Biochemist: The target is a phage tail protein from Victivallis, possibly just one domain of it: MENIRSRFWELVAFLKEKAAARGVPAENFDAETATMTLLPGGHNLTETGWHLANFKYTGAILIERVKRADAVMILLHARAWLDDNDDTRDDYKLPEPTAALMPLDAGDLVDVVISCDFVDPVYISEADDGELSWCGKKFDPIDYDLWIAERGKVNEAPAEPEDAE

The starting design is a 79-residue minibinder: MKFNSNVESYENIRKALEGLKKELVVREKNPDSDILLEIMYISLRILKRLKKDKSPEAKRQKAEAKKYFNEAAEILSAQ

In silico complex, binder last:
Amino acid sequence: MENIRSRFWELVAFLKEKAAARGVPAENFDAETATMTLLPGGHNLTETGWHLANFKYTGAILIERVKRADAVMILLHARAWLDDNDDTRDDYKLPEPTAALMPLDAGDLVDVVISCDFVDPVYISEADDGELSWCGKKFDPIDYDLWIAERGKVNEAPAEPEDAE
Amino acid sequence: MKFNSNVESYENIRKALEGLKKELVVREKNPDSDILLEIMYISLRILKRLKKDKSPEAKRQKAEAKKYFNEAAEILSAQ
């Protein structure tokens, strides 16, 4: 499942980019996912493939030693990104994200924690030599990264340490 | 709550997590989201500080922090 889209890690990468533009270094970030729930999908054929599963989980992002004004902008970026890029939130009735600003002793600095739930739908397609056995047939997950690599260098950034496992 | 990155700071963080965990048990019916976020925050800081430490003690401490992180996240998601 190496190439399944991870909405959380996309958000993390996006926020690192926006924070860097405001002078907040990537080393001030850390992120972690909590326990994942493996939910059944619709088990239906779509234009993308068979909807096998939904991976439901909480992700949390820590950003340390941020000026309060920059922290607010980062939170606004997170809200806007979710509105524009996560079409699952209403469909799966995900709770709204929560965040806290933790004041530090030094001036107007805070640590930021953001907690957000996600659902990543998983699609599979039939393949004669597929590794996945399901309903008496062989399948592979939809290989987003391989498809992108064959089209050219679309994604220069997504080092995806968490994707590589 | 105040942190620094040295080993003594880790013991203070661990004691704070134990105190917050006990508070979570006492407030069982409707834990405040502020407390849940604080547990997740402290847990993340521990995981960040120990990220490259491969000693057995660091592995145990990371596992404990991850456990509290998961527990707080589950409760927060259910609200």

What is the site like?

Structural biologist: It is mostly strands. The target's Ala60, Leu62, Ala100, Met102 and Val113 offer nonpolar surface, alongside the acidic Asp30, Glu32, Glu64 and Asp111. The binder meets them with its second and third helices. All structures and binding effects here come from computational models, not measurements.

Biochemist: Take the starting design as the reference. Evaluate leucine in place of Glu38, which grazes the target's Met102, with histidine in place of Lys51, which pairs with its Asp30.

Structural biologist: There is no discernible effect on predicted affinity. Leu38 rests against Met102, while His51 loses the salt bridge. Either the changes offset each other or neither matters much.

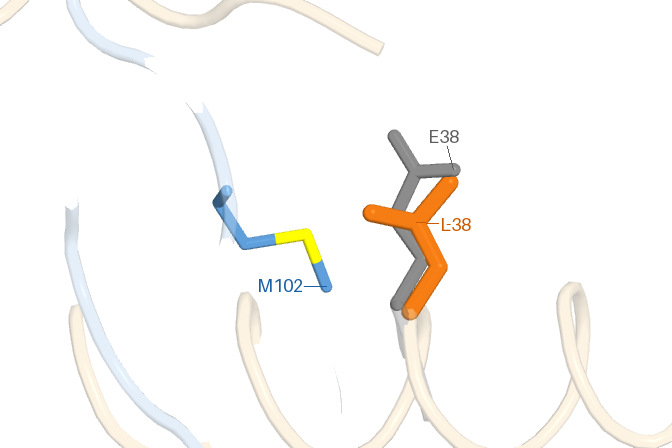
Leucine in place of Glu38 near Met102, with the old side chain gray, the new one orange and target residues blue. Throughout, dashed lines are the polar contacts of just the one model drawn; only those that persist from model to model count as bonds in the text.

Biochemist: How does arginine in place of Lys2, with leucine in place of Phe69, compare? Lys2 has no lasting contact; Phe69 covers the target's Glu32, Thr33, Ala34 and Ala60.

Structural biologist: It closely matches the reference in the predictions. Leu69 keeps only Glu32, and Arg2 reaches the target's Pro103. The smaller side chain seems tolerable in this combination.

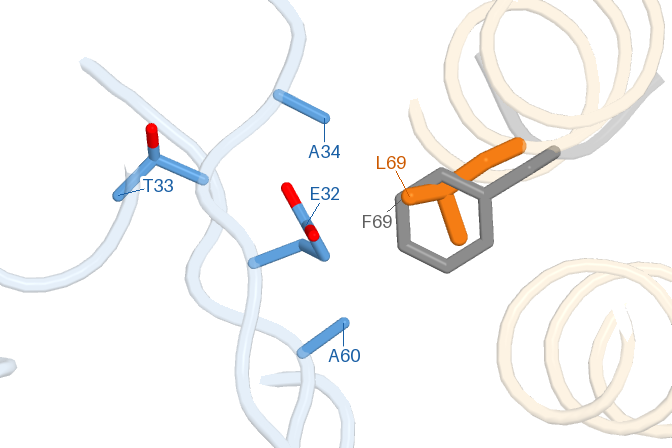
Leucine in place of Phe69, with the target's Glu32, Thr33, Ala34 and Ala60.

Biochemist: Does binding survive glutamate in place of Leu37 and lysine in place of Tyr41? Leu37 lies on target residues 98 to 100 and Val113. Tyr41 contacts Leu62, Met102 and Val113 and hydrogen-bonds to Asp111.

Structural biologist: No, predicted binding weakens sharply, and no reliable bound arrangement emerges. Putting charges on largely nonpolar surface probably costs too much lost hydration.

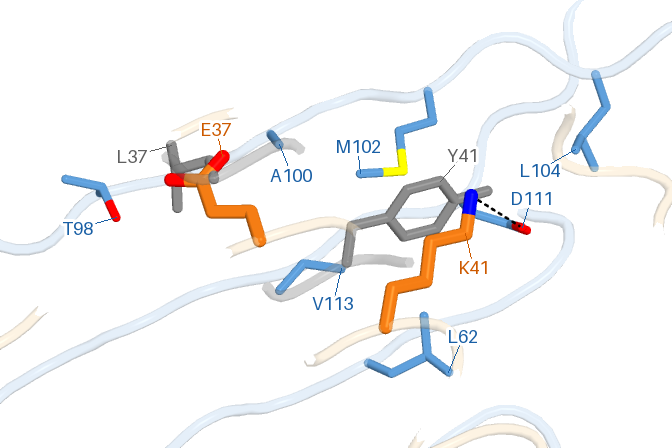
Lysine in place of Tyr41 and glutamate in place of Leu37, with target residues including Leu62, Ala100 and Val113.

Biochemist: Is it a downgrade to put glutamate in place of Lys2, glutamine in place of Tyr41 and methionine in place of Arg45, which forms a salt bridge with the target's Glu64?

Structural biologist: Yes, a predicted downgrade. Gln41 retains the Asp111 hydrogen bond but loses Leu62, Met45 cannot form the bridge, and Glu2 stays unengaged. Losing the ring or the positive charge could explain it.

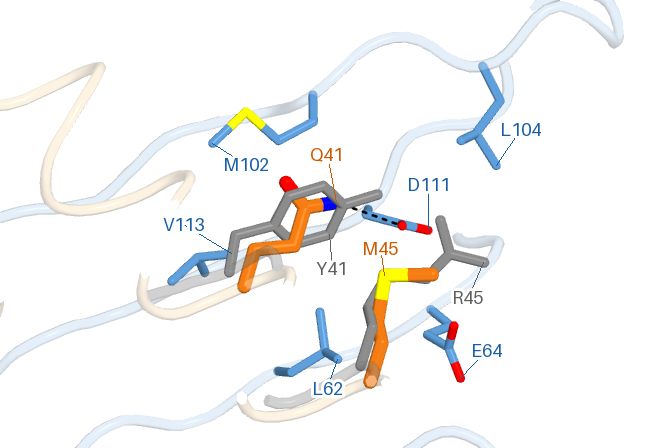
Glutamine in place of Tyr41 and methionine in place of Arg45, with the target's Leu62, Glu64 and Asp111 among others.

Biochemist: Evaluate tryptophan in place of Leu37, asparagine in place of Arg45 and histidine in place of Arg49. Both arginines pair with the target's Glu64.

Structural biologist: Predicted affinity decreases greatly. Trp37 keeps leucine's partners and adds Ser115, but both salt bridges vanish. The lost charges may outweigh that extra contact, or the bulky ring may fit poorly.

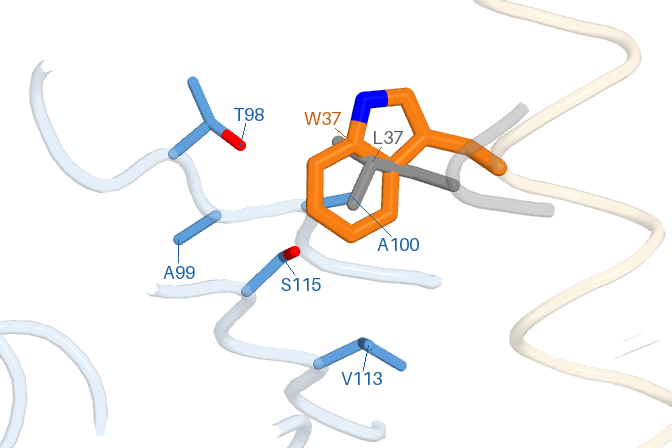
Tryptophan in place of Leu37, with the target's Thr98, Ala99, Ala100, Val113 and Ser115.

Biochemist: How does leucine in place of Ala73, with valine in place of Leu76, compare? In the third helix, Ala73 sits against the target's Thr58, and Leu76 brushes Thr98 and Ser115.

Structural biologist: It is predicted to fall far short. Leu73 adds Ala34 and Val76 loses contact, while the binder's Leu37, Met40 and Leu44 each lose some packing. Bulk at 73 may prop the binder away.

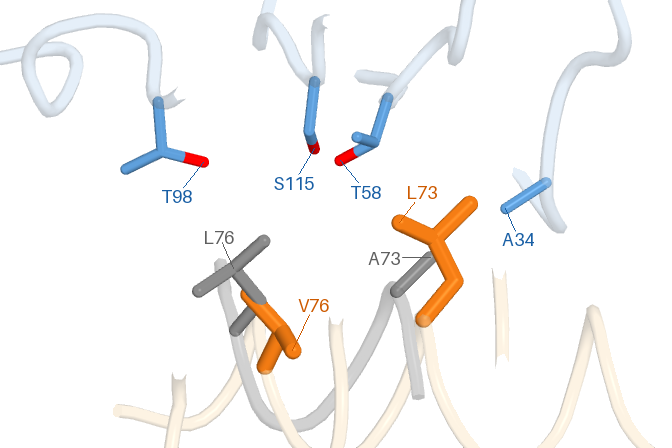
Leucine in place of Ala73 and valine in place of Leu76, with the target's Ala34, Thr58, Thr98 and Ser115.

Biochemist: Does binding survive phenylalanine in place of both Leu37 and Leu76, with valine in place of Leu44? Leu44 nestles against the target's Glu32, Ala60 and Leu62.

Structural biologist: No, predicted binding is much weaker, with no trustworthy placement of the binder. All three remain hydrophobic, so shape may be the problem.

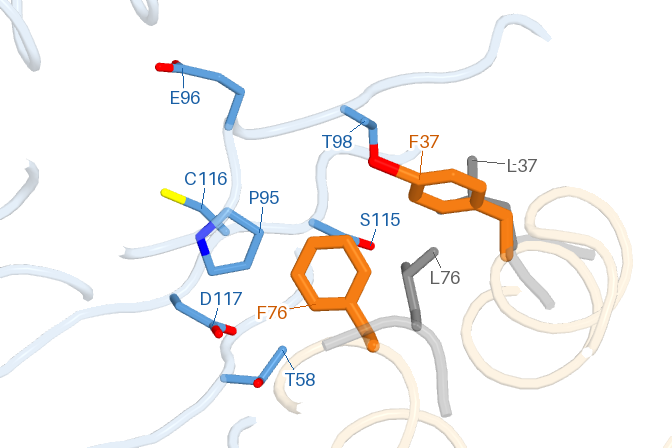
Phenylalanine in place of Leu37 and Leu76, with target residues including Thr58, Thr98 and Ser115.

Biochemist: Is glutamate in place of Arg45, glutamine in place of Leu47 and valine in place of Phe69 a downgrade? Leu47 leans on the target's Glu32.

Structural biologist: Yes, the models make it a downgrade. Gln47 hydrogen-bonds to Glu32, but Val69 touches only that residue, and Glu45 sits close to the acidic Glu64 and Asp111. Repulsion probably contributes.

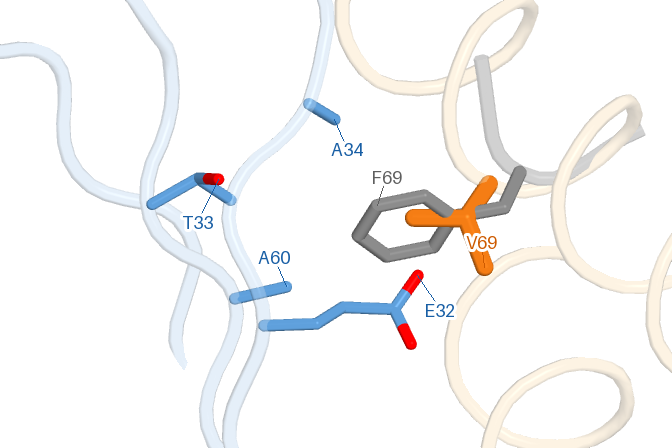
Valine in place of Phe69, with the target's Glu32, Thr33, Ala34 and Ala60.

Biochemist: Evaluate proline in place of Arg45 and lysine in place of Arg49, the Glu64 partners, plus leucine in place of Ala73, beside the target's Thr58.

Structural biologist: Expected affinity drops steeply, and the complex cannot be modelled with confidence. Proline lacks the backbone hydrogen-bond donor a helix needs, and Leu73 may crowd the interface.

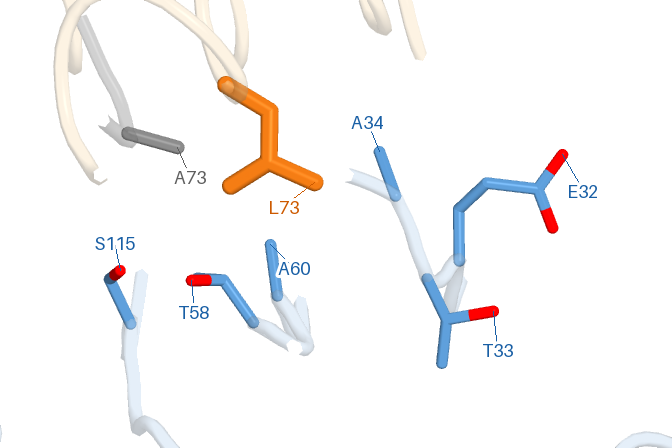
Leucine in place of Ala73, with target residues including Ala34, Thr58 and Ala60.

Biochemist: How does arginine in place of Lys2, lysine in place of Arg49 and aspartate in place of Glu74 compare? Of these, only Arg49 holds onto the target, at Glu64.

Structural biologist: Predicted affinity is about level with the reference. None of the new residues makes a lasting contact. The Arg49 bridge looks dispensable, perhaps because the binder's Arg45 and Lys48 also serve Glu64.

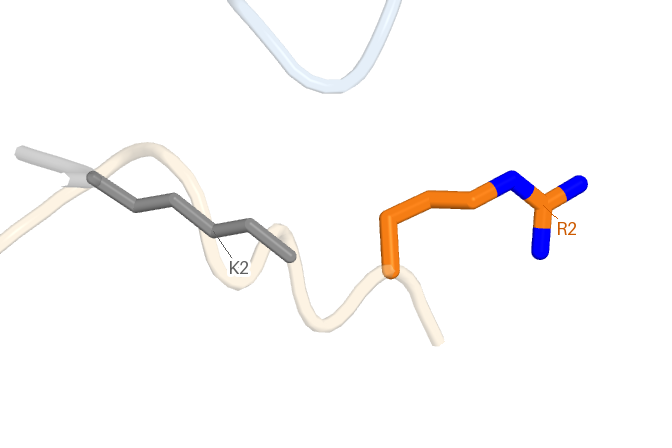
Arginine in place of Lys2, with the old binder laid onto the new pose and no target residue near enough to draw.

Biochemist: Does binding survive valine in place of both Arg49 and Leu76, with histidine in place of Phe69? That removes a Glu64 partner, a glancing contact and the ring over the target's Ala34.

Structural biologist: No, it weakens in the models. Val49 touches nothing consistently, Val76 still skims the surface, and His69 keeps Glu32 and Ala60 but loses Thr33 and Ala34. The more polar ring may suit this patch less well.

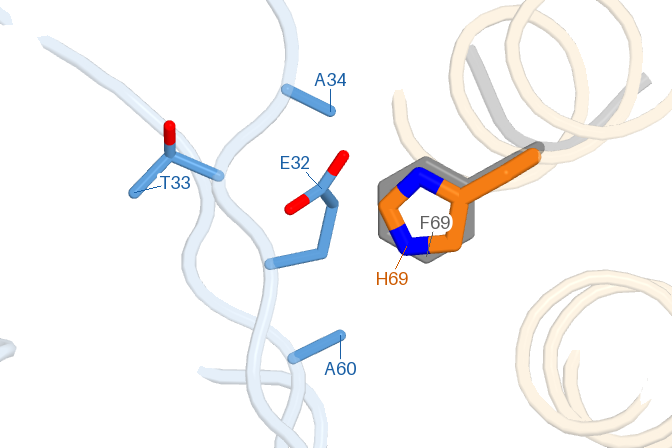
Histidine in place of Phe69, with the target's Glu32, Thr33, Ala34 and Ala60.

Biochemist: Is serine in place of Leu44, over the target's Ala60 and Leu62, with glutamate in place of Lys51, its Asp30 partner, a downgrade?

Structural biologist: Yes, a large predicted downgrade. Ser44 only grazes Asp30 and Leu62, and Glu51 finds no partner. Since histidine at 51 is tolerated, I suspect the missing leucine, though a new acid near Asp30 could also hurt.

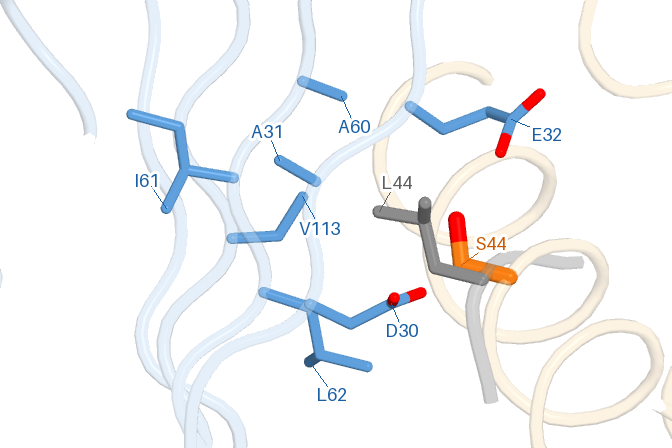
Serine in place of Leu44, with target residues including Asp30, Ala60 and Leu62.

Biochemist: Evaluate lysine in place of Arg45 and arginine in place of Lys51, which pair with the target's Glu64 and Asp30 respectively.

Structural biologist: Predicted affinity increases, and this variant becomes the reference. Lys45 lies along Leu62 and bridges Glu64 and Asp111, while Arg51 bridges Asp30 and Glu32. Arg49 lets go of Glu64. Sharing each charge between neighboring acids probably helps, though neither mutation can be credited alone.

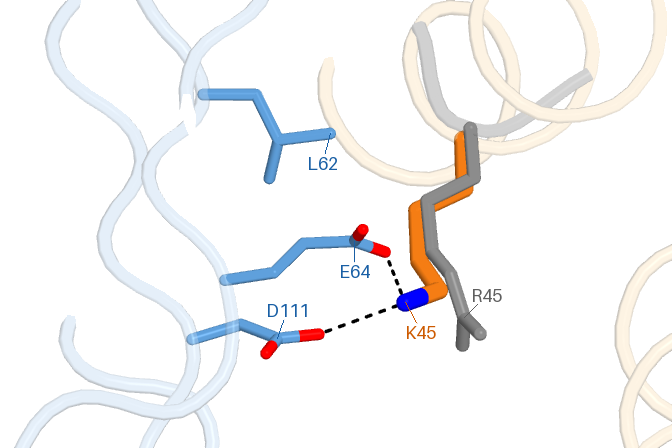
Lysine in place of Arg45, with the target's Leu62, Glu64 and Asp111.

Biochemist: How does tyrosine in place of Phe3, histidine in place of Lys66 and phenylalanine in place of Ala73 compare? Phe3 now touches the target's Asp105, Lys66 binds Glu32 and the Thr33 backbone, and Ala73 faces Thr58.

Structural biologist: It falls far below the reference in the predictions, without a dependable binding mode. A ring may not fit at 73, and histidine is a short, mostly neutral substitute for Lys66.

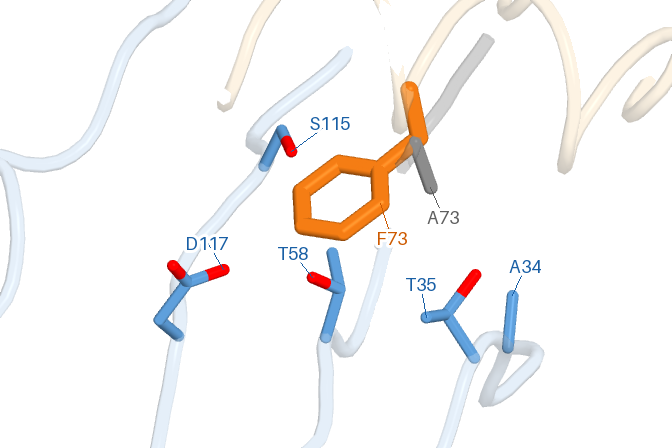
Phenylalanine in place of Ala73, with target residues including Ala34, Thr58 and Asp117.

Biochemist: Does binding survive aspartate in place of both Asn70 and Glu74, with glutamine in place of Glu71? Asn70 contacts the target's Ala34 and hydrogen-bonds to its Thr35 backbone; the glutamates have no regular partners.

Structural biologist: Yes, and predicted binding improves, so these mutations join Lys45 and Arg51 in the reference. Asp70 keeps Ala34 but loses the hydrogen bond, Gln71 stays free, and Asp74 brushes Thr35. The contacts do not explain the gain.

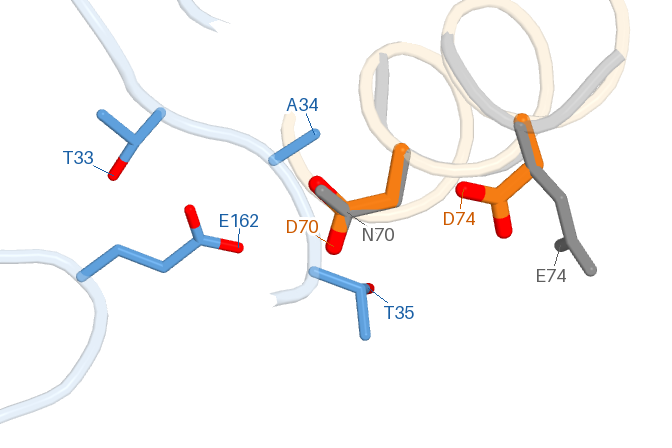
Aspartate in place of Asn70 and Glu74, with the target's Thr33, Ala34, Thr35 and Glu162.

Biochemist: Is aspartate in place of Lys45, asparagine in place of Asp70 and arginine in place of Ser77 a downgrade? Lys45 bridges the target's Glu64 and Asp111, Asp70 touches Ala34, and Ser77 hydrogen-bonds to Thr58 and Asp117.

Structural biologist: Yes, a severe one by prediction. Asn70 regains the Thr35 hydrogen bond, but Asp45 faces Glu64 with like charge, and Arg77 merely rests against Asp117. The charge reversal and serine's lost hydrogen bonds are likely costs.

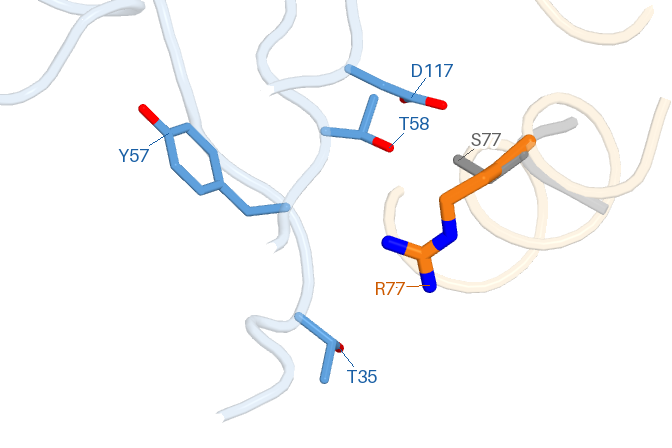
Arginine in place of Ser77, with the target's Thr35, Tyr57, Thr58 and Asp117.

Biochemist: Evaluate isoleucine in place of Lys45, phenylalanine in place of Leu47 and leucine in place of Phe69. The first serves the target's Glu64 and Asp111; the others adjoin Glu32.

Structural biologist: Computed affinity decreases substantially. Ile45 touches Leu62 and Glu64 without salt bridges, Phe47 scarcely reaches Glu32, and Leu69 keeps Glu32 and Ala34. Leucine at 69 is tolerated in an earlier variant, which points toward 45 or 47.

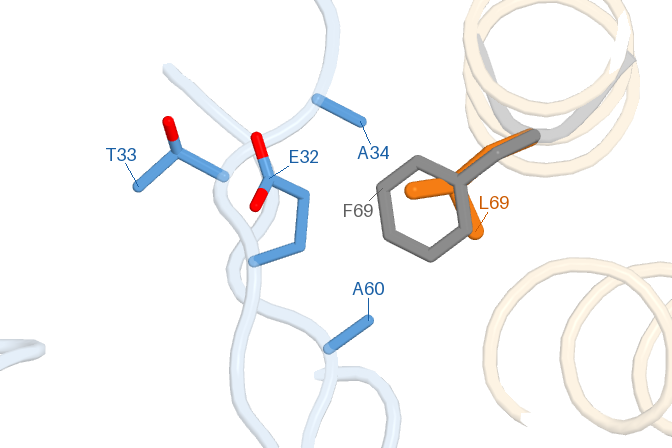
Leucine in place of Phe69, with the target's Glu32, Thr33, Ala34 and Ala60.

Biochemist: How does glycine in place of Lys52, a loop residue with no target partner, compare when combined with arginine in place of Phe69, over the target's Ala34 and Ala60?

Structural biologist: It is predicted to trail the reference badly. Arg69 forms a salt bridge with Glu32 but gives up the ring's packing, and the binder's Leu44 and Leu47 lose contacts. The bridge probably cannot replace nonpolar coverage, though Gly52 may also loosen the loop.

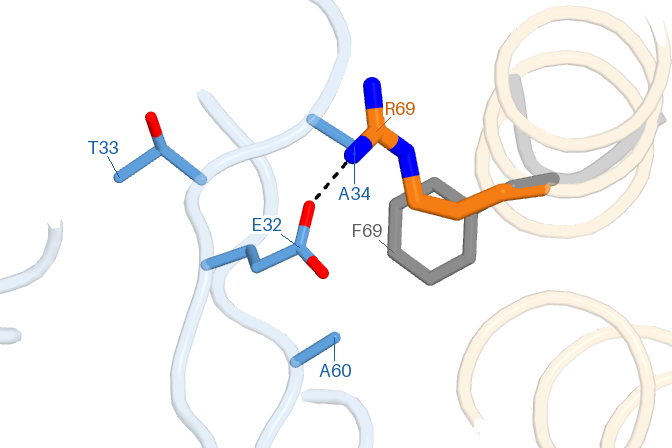
Arginine in place of Phe69, with the target's Glu32, Thr33, Ala34 and Ala60.

Biochemist: Which design is best overall?

Structural biologist: The one carrying Lys45, Arg51, Asp70, Gln71 and Asp74. Its interface is confidently modelled, and its predicted binding is far better than the starting design's: MKFNSNVESYENIRKALEGLKKELVVREKNPDSDILLEIMYISLKILKRLRKDKSPEAKRQKAEAKKYFDQAADILSAQ

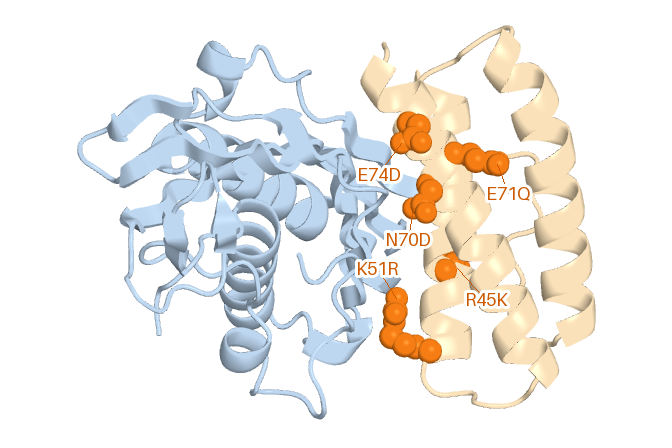
The final complex, with the target pale blue, the binder pale orange and side chains that differ from the start as orange spheres.

Biochemist: What does this target want from a binder?

Structural biologist: Every variant combines mutations, so individual preferences are inferred. The predictions favor leucines at binder positions 37 and 44 and tyrosine at 41, covering the target's nonpolar strand surface. Position 69 suits phenylalanine, with leucine sometimes tolerated. Near the target's Thr58, they favor small residues: Ala73 and the hydrogen-bonding Ser77.

The target's acids call for positive side chains, particularly at binder position 45, where the best design has lysine between Glu64 and Asp111. It also uses Lys48, Arg51 and Lys66 against Glu64, Asp30 and Glu32, while the Arg49 bridge seems optional. Asp70, Gln71 and Asp74 are favored together for unclear reasons.

The predictions argue against charges on the nonpolar patches, rings at 37, a shorter residue at 44, bulk at 73, and an acidic or uncharged residue at 45.